# Fitting an antibody to the strands and loops of a Streptomyces protease inhibitor

This site posed a mixed chemical problem: small hydrophobic side chains lay among threonines, exposed backbone and charged residues, so a binder had to cover nonpolar surface while accommodating polar groups. The target was the transglutaminase-activating metalloprotease inhibitor of Streptomyces mobaraensis, and the binder was an antibody Fv. Nothing was assayed; all structures and effects on binding were computed.

Target sequence: SLYAPSALVLTVGQGDKAASAGVQRAVTLNCMPKPSGTHPDARGACDQLRAASGNFAEITKIKSGTACTKEWNPFVVTAEGVWEGQRVKYEHTFANPCEMKAGKGTVFEF

Starting design: VH: QVQLQQSGPRLVRPSQTLSLTCAISGDSVSKGIVFWSWIRQSPSRGLEWLGRTLYLGNVLNDYAVSVKSRITVNPDTSRNQFTLQLNSVTPEDTALYYCARLIISELIFDIWGQGTLVTVSS VL: QSALTQPASVSGSPGQSITISCTGTSSDVGGLSLVSWYQQHPDKAPKVLLYEVSKRASGVSSRFSGSKSGNTASLTISGLQAEDQADYHCSSFDGDDYWVFGGGTKLTVL

Structure prediction before any mutation:
């Protein structure tokens, strides 16, 4: 077999912690047998996750050379569900919109 | 303690719309990452997942391919409930309809409604 | 037709062990460890027994156990009791329809 099913709920919200942040946007993402869900670029998101072997921290890593202010205006992204048969519960806080733009990748672009 | 209480008509004529409601007590349709689902059961096909809704600021729905063109599931945050609408029904839609809560961390339907037997007949 | 194949009925005597099979494909039962089992008494809603092939739901007796080999999952009930008489349904995740169920097995305790 090439892939196990993945069933994820992805969110973006303003705040420093998922527990206290207001969710602004949320999508579902499924990657098996084919990309689907409400994510606007499900294929791209699934490709990015597969390339990172499901490691969300590799996706949210700020790209080298990014120049952002040090403003504290945090946004939090979350992923919860199952990736390739394994439970996922991931949370990452970006310090501000500039850092989120640099680190959201395709997975958190919605 | 979470409970799901179903309501809706038990007889629907062919070509009409089947409408059911599932009222939630002890939990919230609009809080948390929980999928509120509809599953039906018939002697010929057994249990059959139909679709689900998640409300987190916006509505996120997924439906089984077999009914996708005819089904709508809607949350109702003001009444803490969710509904099923299945359009253009035929006698093959006769079944015992359940609402259920899906726990995403285990991917199980852990709380079920009492069931509503809906007959589609002239 | 049900996506997963179960025997229509099985029977056993009190104290015996019985096994109910659930056969799918390499894309669901075979490829994933996401098989669940539900018990349903007459006129009652299903109740989850096992998930992730062999994990017991809260409050479920250790007499219920699960396993998988190839494309076939199995539910074993040891020390059969009168109250075990019920219908048993397996389910698995399947990408296209998300959850698929077996046709159900009626267990009769003689």
């Amino acid at each position: 077999s090439l892939y196990a099913p993945s069933a994820l709920v992805l969110t973006v919200g303003q705040g420093d912690k998922a527990a206290s942040a207001g969710v602004q946007r949320a999508v579902t993402l499924n990657c098996m047998p084919k990309p689907s869900g409400t994510h606007p670029d499900a294929r791209g998101a699934c490709d990015q996750l597969r390339a990172a072997s499901g490691n969300f921290a590799e996706i949210t890593k700020i790209k080298s050379g990014t120049a952002c202010t040090k403003e504290w205006n945090p946004f939090v992204v979350t992923a919860e569900g199952v990736w390739e048969g394994q439970r996922v519960k991931y949370e990452h806080t970006f310090a501000n919109p500039c850092e989120m733009k640099a680190g959201k990748g395709t997975v958190f672009e919605f | 303690q979470v409970q799901l209480q179903q309501s809706g008509p038990r007889l629907v004529r062919p070509s009409q719309t089947l409408s059911l409601t599932c009222a939630i007590s002890g939990d919230s349709v609009s809080k948390g990452i929980v999928f509120w689902s509809w599953i039906r059961q018939s002697p010929s096909r057994g249990l059959e997942w139909l679709g689900r809704t998640l409300y987190l600021g916006n509505v996120l729905n997924d439906y089984a391919v077999s009914v996708k063109s005819r089904i709508t599931v809607n949350p109702d945050t003001s009444r803490n409930q969710f509904t099923l609408q299945l359009n253009s029904v035929t006698p093959e839609d006769t079944a015992l309809y359940y609402c259920a809560r899906l726990i995403i961390s285990e991917l199980i339907f852990d709380i079920w409604g009492q069931g509503t037997l809906v007959t589609v007949s002239s | 037709q049900s996506a997963l194949t179960q025997p229509a009925s099985v029977s056993g005597s009190p104290g015996q062990s019985i096994t109910i099979s659930c056969t799918g494909t390499s894309s669901d039962v075979g490829g994933l460890s996401l098989v669940s089992w539900y018990q349903q008494h007459p006129d009652k809603a299903p109740k989850v027994l096992l998930y992730e092939v062999s994990k017991r739901a809260s409050g479920v007796s250790s007499r219920f156990s699960g396993s998988k080999s190839g494309n076939t999952a199995s539910l074993t009930i040891s020390g059969l009791q009168a109250e075990d008489q019920a219908d048993y349904h397996c389910s698995s995740f399947d990408g296209d329809d998300y959850w698929v169920f077996g046709g159900g097995t009626k267990l009769t305790v003689l």

Numbering ran sequentially along each chain, without an antibody numbering scheme.

## Light-chain L32Y + F93L

Relative to the starting design, L32Y + F93L weakened the predicted association. Light-chain Leu32 had rested on target Ala4 and Pro5, and light-chain Phe93 on target Pro5 and Ala7. The candidate could not be placed reliably, leaving the cause unresolved. The start remained the incumbent, the best design so far.

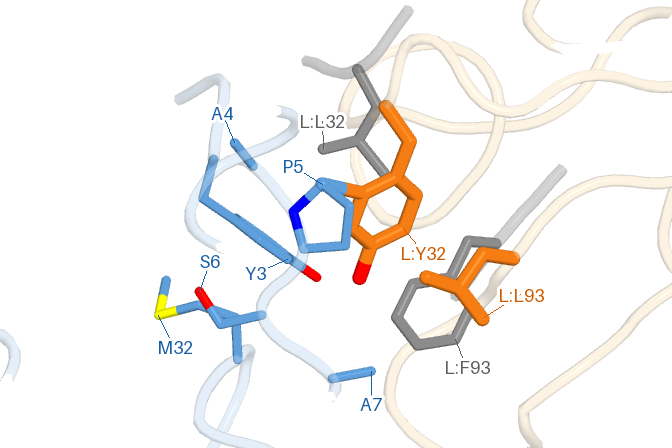
Light-chain L32Y + F93L near target Ala4, Pro5 and Ala7, with old side chains gray, new ones orange and target residues blue. These views use one predicted model apiece and draw its polar contacts as dashes; the text counts only contacts that most of the models share.

## Heavy-chain I104L + light-chain L34F

For modelled binding, I104L + L34F was highly beneficial. Light-chain Leu34 had lacked a steady contact, whereas phenylalanine reached target Pro5 and Gly85, surfaces suited to a flat ring. Light-chain Leu32 lost its contacts. Heavy-chain Ile104 had covered target Val9, Glu80 and Gly81; leucine kept only the last. The ring was a plausible but unisolated cause. Both substitutions were carried forward.

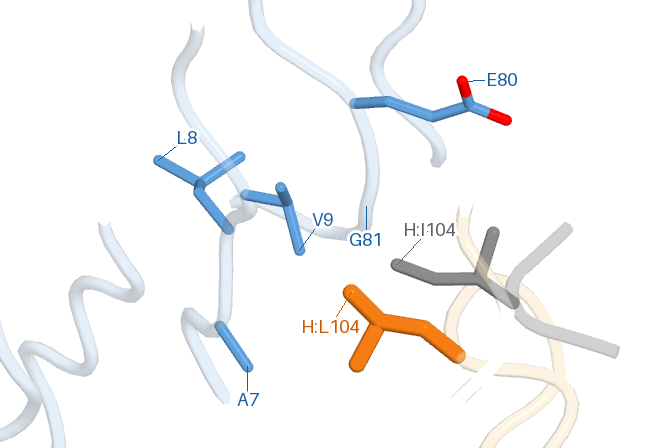
Heavy-chain I104L near target Val9, Glu80 and Gly81.

## Heavy-chain E106S + light-chain F34L

The computed verdict on E106S + F34L was strongly destabilizing for binding. It removed the ring from target Pro5 and Gly85 and an acidic side chain grazing target Arg87. No dependable pose emerged, and either loss could have mattered.

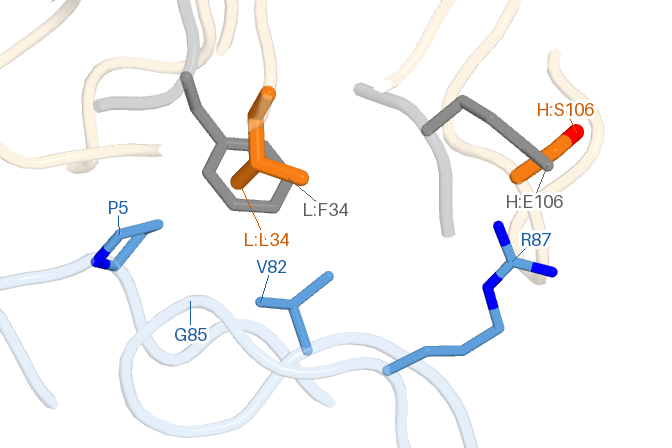
Light-chain F34L + heavy-chain E106S near target Pro5, Gly85 and Arg87.

## Heavy-chain L104V + light-chain F93W

L104V + F93W made predicted binding weaker. The shorter valine traded target Gly81 for Val9, while tryptophan kept target Pro5 and added Ala7. The antibody shifted and lost heavy-chain packing on target Thr28, which may have outweighed the gains.

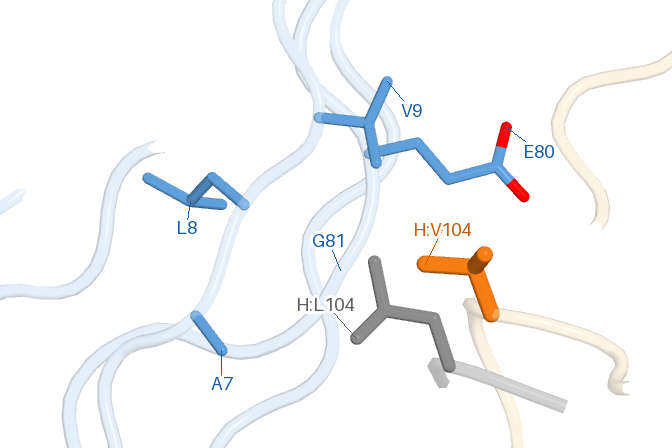
Heavy-chain L104V near target Val9 and Gly81.

## Heavy-chain L60V + light-chain D28T + Y98N

The L60V + D28T + Y98N candidate was expected to lose affinity. Heavy-chain Leu60 had spanned target Ala26, Val27 and Thr28; in a shifted pose, valine reached only the last. Light-chain Asn98 lost the tyrosine's packing and hydrogen bond with target Asn30, and light-chain Thr28 made no steady contact. Shortening two contact residues plausibly cost reach.

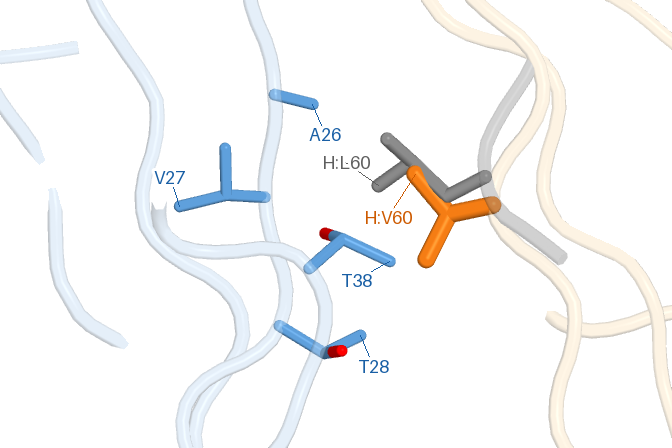
Heavy-chain L60V near target Ala26, Val27 and Thr28.

## Heavy-chain I33Y

Relative to the incumbent, I33Y greatly weakened the modelled association. Isoleucine had lain against target Val9 and Glu80. Tyrosine kept the latter, reached target Thr11 and hydrogen-bonded to target Thr78, but left the valine. Compact hydrophobic packing apparently mattered more than an added hydrogen bond.

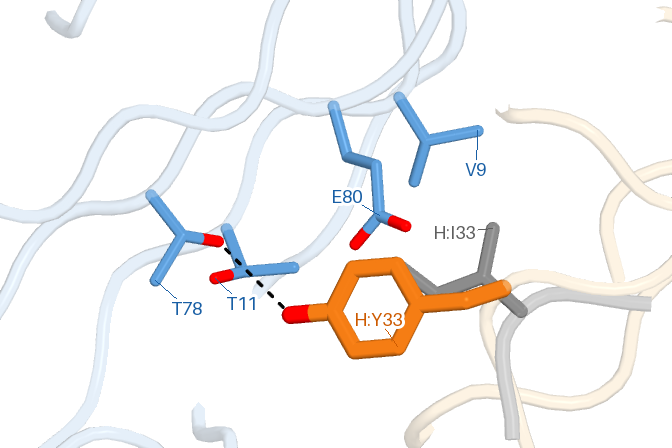
Heavy-chain I33Y near target Val9, Thr11, Thr78 and Glu80.

## Heavy-chain V29I + L56Y + L102F

For predicted binding, V29I + L56Y + L102F was essentially inconsequential. Tyrosine kept the leucine's contact with target Val23 and exchanged target Ala26 for Thr11, perhaps an even trade. The other positions made no steady contact before or after, and the incumbent stayed.

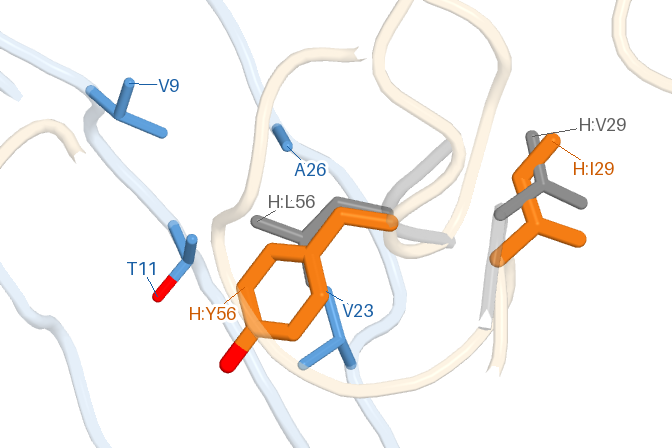
Heavy-chain L56Y + V29I with target Thr11, Val23 and Ala26.

## Heavy-chain L107F

L107F was computed to destabilize binding. Leucine had bridged target Pro5 and Val82, but phenylalanine touched only the valine. The rigid ring seemed to fit less well between these nonpolar side chains.

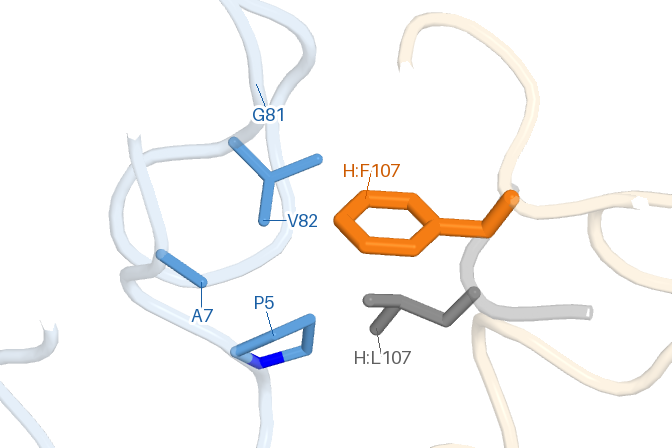
Heavy-chain L107F near target Pro5 and Val82.

## Heavy-chain N61L + light-chain D96Y

N61L + D96Y made modelled binding weaker. Leucine gave up a marginal contact with target Thr38. Tyrosine, replacing an aspartate that grazed target Lys34, settled on target Tyr3 and Pro33. Heavy-chain contacts with target Pro5, Ala26 and Thr28 were lost, possibly offsetting that new packing.

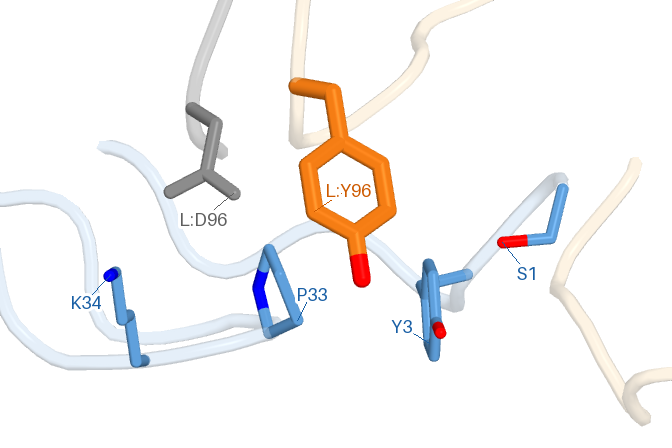
Light-chain D96Y near target Tyr3, Pro33 and Lys34.

## Light-chain Y51Q

The Y51Q candidate probably lost affinity in the prediction and was not kept. Both side chains at this framework position only brushed target Arg87, so local contacts offered no explanation.

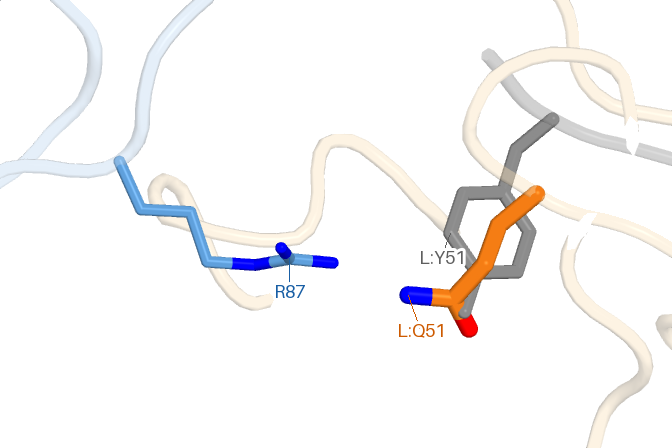
Light-chain Y51Q near target Arg87.

## Heavy-chain L60N + S105R + light-chain D94A

Relative to the incumbent, L60N + S105R + D94A strengthened the predicted association. Where leucine had offered only packing, heavy-chain Asn60 hydrogen-bonded to target Thr38 and the backbone of target Ala26, while still touching target Val27. Heavy-chain Arg105, replacing a scarcely engaged serine, formed a salt bridge with target Glu80 and a backbone hydrogen bond to target Arg87, despite the nearby positive charge of target Lys89. Light-chain position 94 stayed out of steady contact. Better polar pairing likely helped, though no substitution was isolated. All three were carried forward.

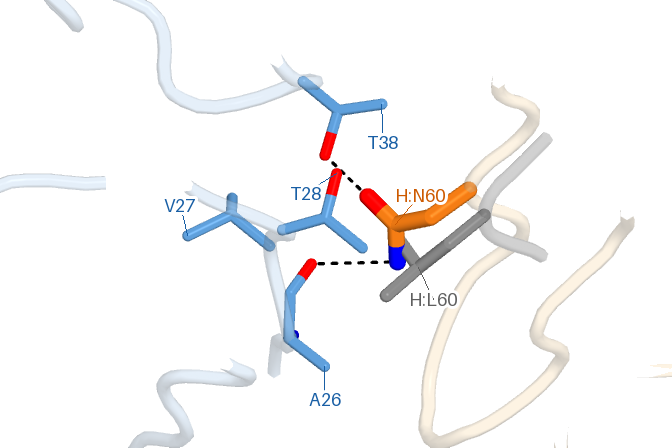
Heavy-chain L60N near target Ala26, Val27 and Thr38.

## Heavy-chain N60R + light-chain G95F

For computed binding, N60R + G95F was very harmful. A long cation replaced the hydrogen-bonding asparagine, and a bulky ring replaced a glycine skimming target Met32 and Pro33. Either might have crowded the interface, but the pose was too uncertain to tell.

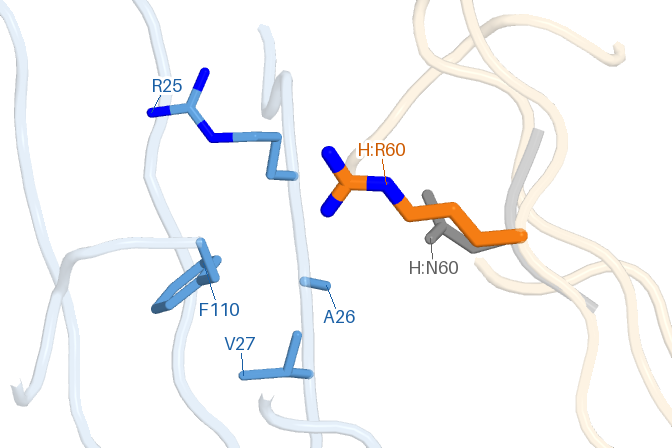
Heavy-chain N60R near target Arg25, Ala26 and Val27, with the old binder laid onto the new pose.

## Heavy-chain R52T + R105Q + E106W

The predicted verdict on R52T + R105Q + E106W was destabilizing for binding. Glutamine reduced the salt bridge with target Glu80 to a hydrogen bond and packing. Tryptophan leaned on target Arg87 but removed a negative charge beside it, and threonine lost faint contacts with target Thr28 and Asn30. Poorer charge matching was one possible cause.

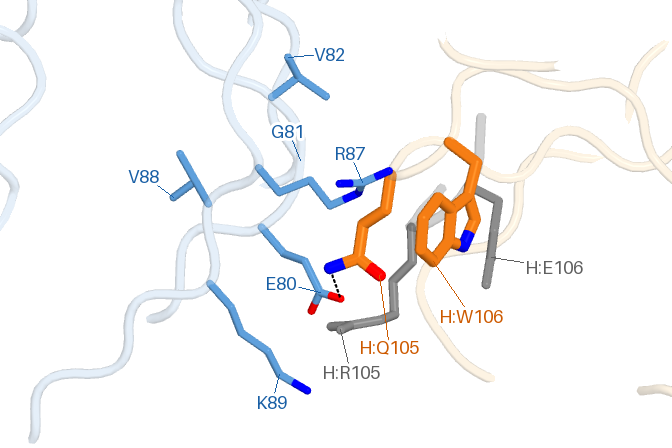
Heavy-chain R105Q + E106W near target Glu80, Arg87 and Lys89.

## Heavy-chain I108Y + light-chain D97G

I108Y + D97G made predicted binding weaker. Neither original residue had held the target steadily, and only the new glycine approached it, at target Asn30. The pose moved and heavy-chain contacts with target Val27 and Thr28 lapsed, suggesting an indirect effect.

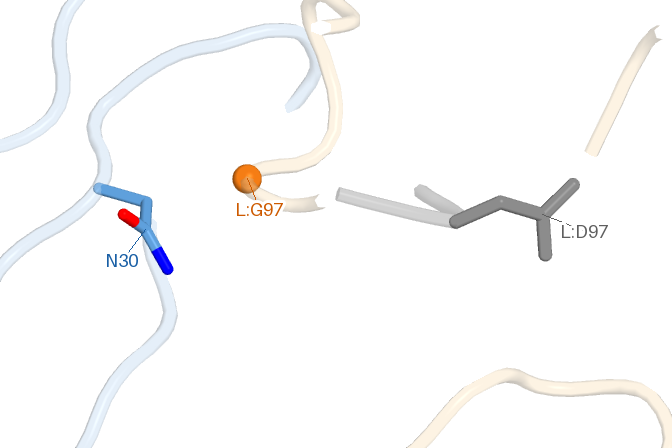
Light-chain D97G near target Asn30, with the old binder laid onto the new pose.

## Heavy-chain I108Y

The candidate with I108Y alone was expected to lose affinity. Tyrosine made no steady contact, yet the pose shifted again and the same contacts lapsed, including the hydrogen bond from heavy-chain Asp62 to target Thr28. In this background, the larger side chain apparently disturbed the fit indirectly.

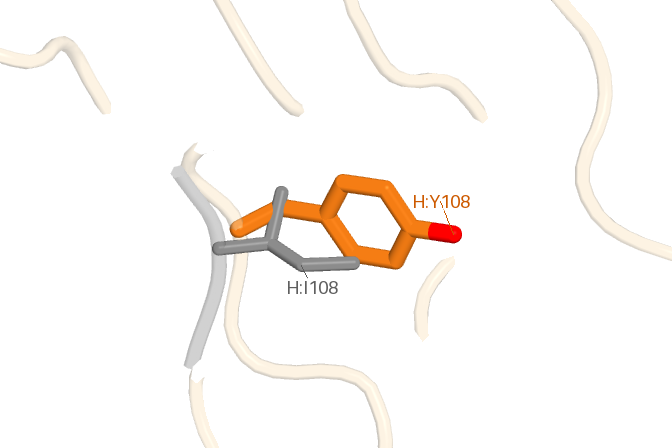
Heavy-chain I108Y, with no target residue near enough to draw.

## Heavy-chain V29I + light-chain V29D

Relative to the incumbent, V29I + V29D strengthened the modelled association. Neither position touched the target steadily before or after, so contacts did not explain the gain. Both substitutions were carried forward.

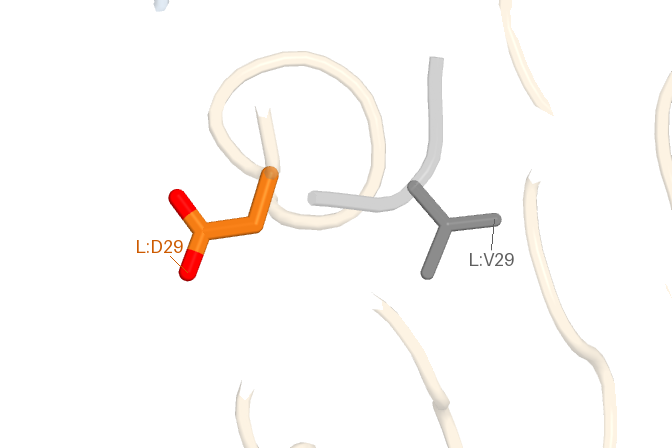
Light-chain V29D, with the old binder laid onto the new pose and no target residue near enough to draw.

## Heavy-chain L56Y + N60L + L102F

For predicted binding, L56Y + N60L + L102F was very harmful. Tyrosine again traded target Ala26 for Thr11, and phenylalanine made no steady contact. Heavy-chain Leu60 lay along the target strand but could not supply the asparagine's hydrogen bonds. Because L56Y and L102F had appeared in a neutral candidate, N60L was the likeliest cause, although the backgrounds differed.

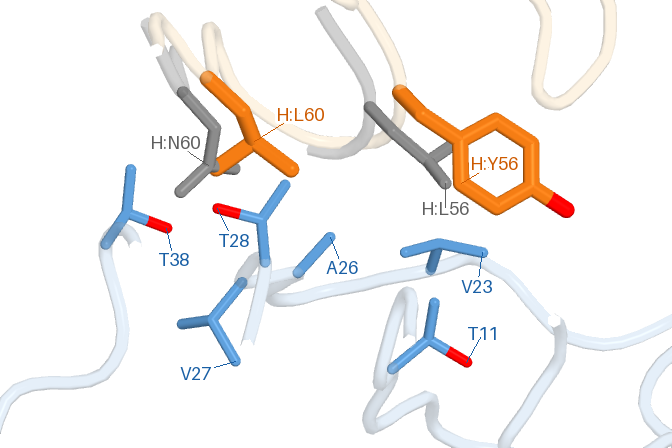
Heavy-chain N60L + L56Y near target Thr11, Val23, Ala26 and Thr38.

## Heavy-chain I108Y on the updated incumbent

The computed verdict on I108Y was now stabilizing for binding, and it was kept. Neither isoleucine nor tyrosine held the target steadily, so contacts left the reversal unexplained. The background had changed only by heavy-chain V29I + light-chain V29D, suggesting dependence on one or both.

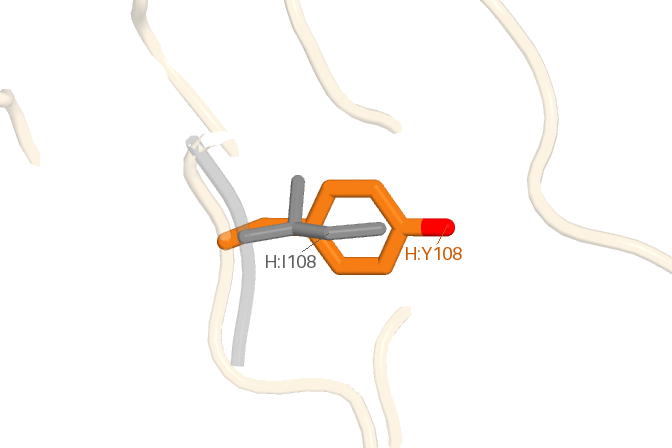
Heavy-chain I108Y, with no target residue within drawing range.

## The final design

This last candidate was the overall best, predicted to bind far better than the start. It carried heavy-chain V29I + L60N + I104L + S105R + I108Y and light-chain V29D + L34F + D94A.

Final sequence: VH: QVQLQQSGPRLVRPSQTLSLTCAISGDSISKGIVFWSWIRQSPSRGLEWLGRTLYLGNVNNDYAVSVKSRITVNPDTSRNQFTLQLNSVTPEDTALYYCARLILRELYFDIWGQGTLVTVSS VL: QSALTQPASVSGSPGQSITISCTGTSSDDGGLSFVSWYQQHPDKAPKVLLYEVSKRASGVSSRFSGSKSGNTASLTISGLQAEDQADYHCSSFAGDDYWVFGGGTKLTVL

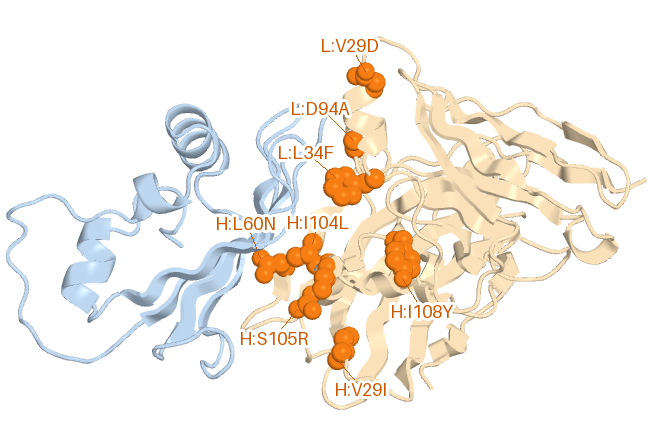
The final complex, with the target pale blue, the binder pale orange and side chains that differ from the start as orange spheres.

## What the predictions favored

Around target Val9, the predictions favored hydrophobic cover from heavy-chain Ile33, Phe35, Leu54 and Leu104. At target Pro5, they favored the flat rings of light-chain Phe34 and Phe93. The target strand from Ala26 to Asn30 suited short hydrogen-bonding side chains, namely heavy-chain Asn58, Asn60 and Asp62, together with the longer light-chain Tyr98. The charged patch suited light-chain Glu52 against target Arg87, alongside heavy-chain Arg105, although the latter's salt bridge to target Glu80 was absent from the final model.

The predictions disfavored tyrosine at heavy-chain position 33 and phenylalanine at heavy-chain position 107. Candidates that removed heavy-chain Asn60 or light-chain Phe34 also fared much worse, always with other substitutions present. New contacts toward the target's amino terminus did not compensate when packing on target Thr28 was lost, and substitutions outside the interface needed judging in each new background.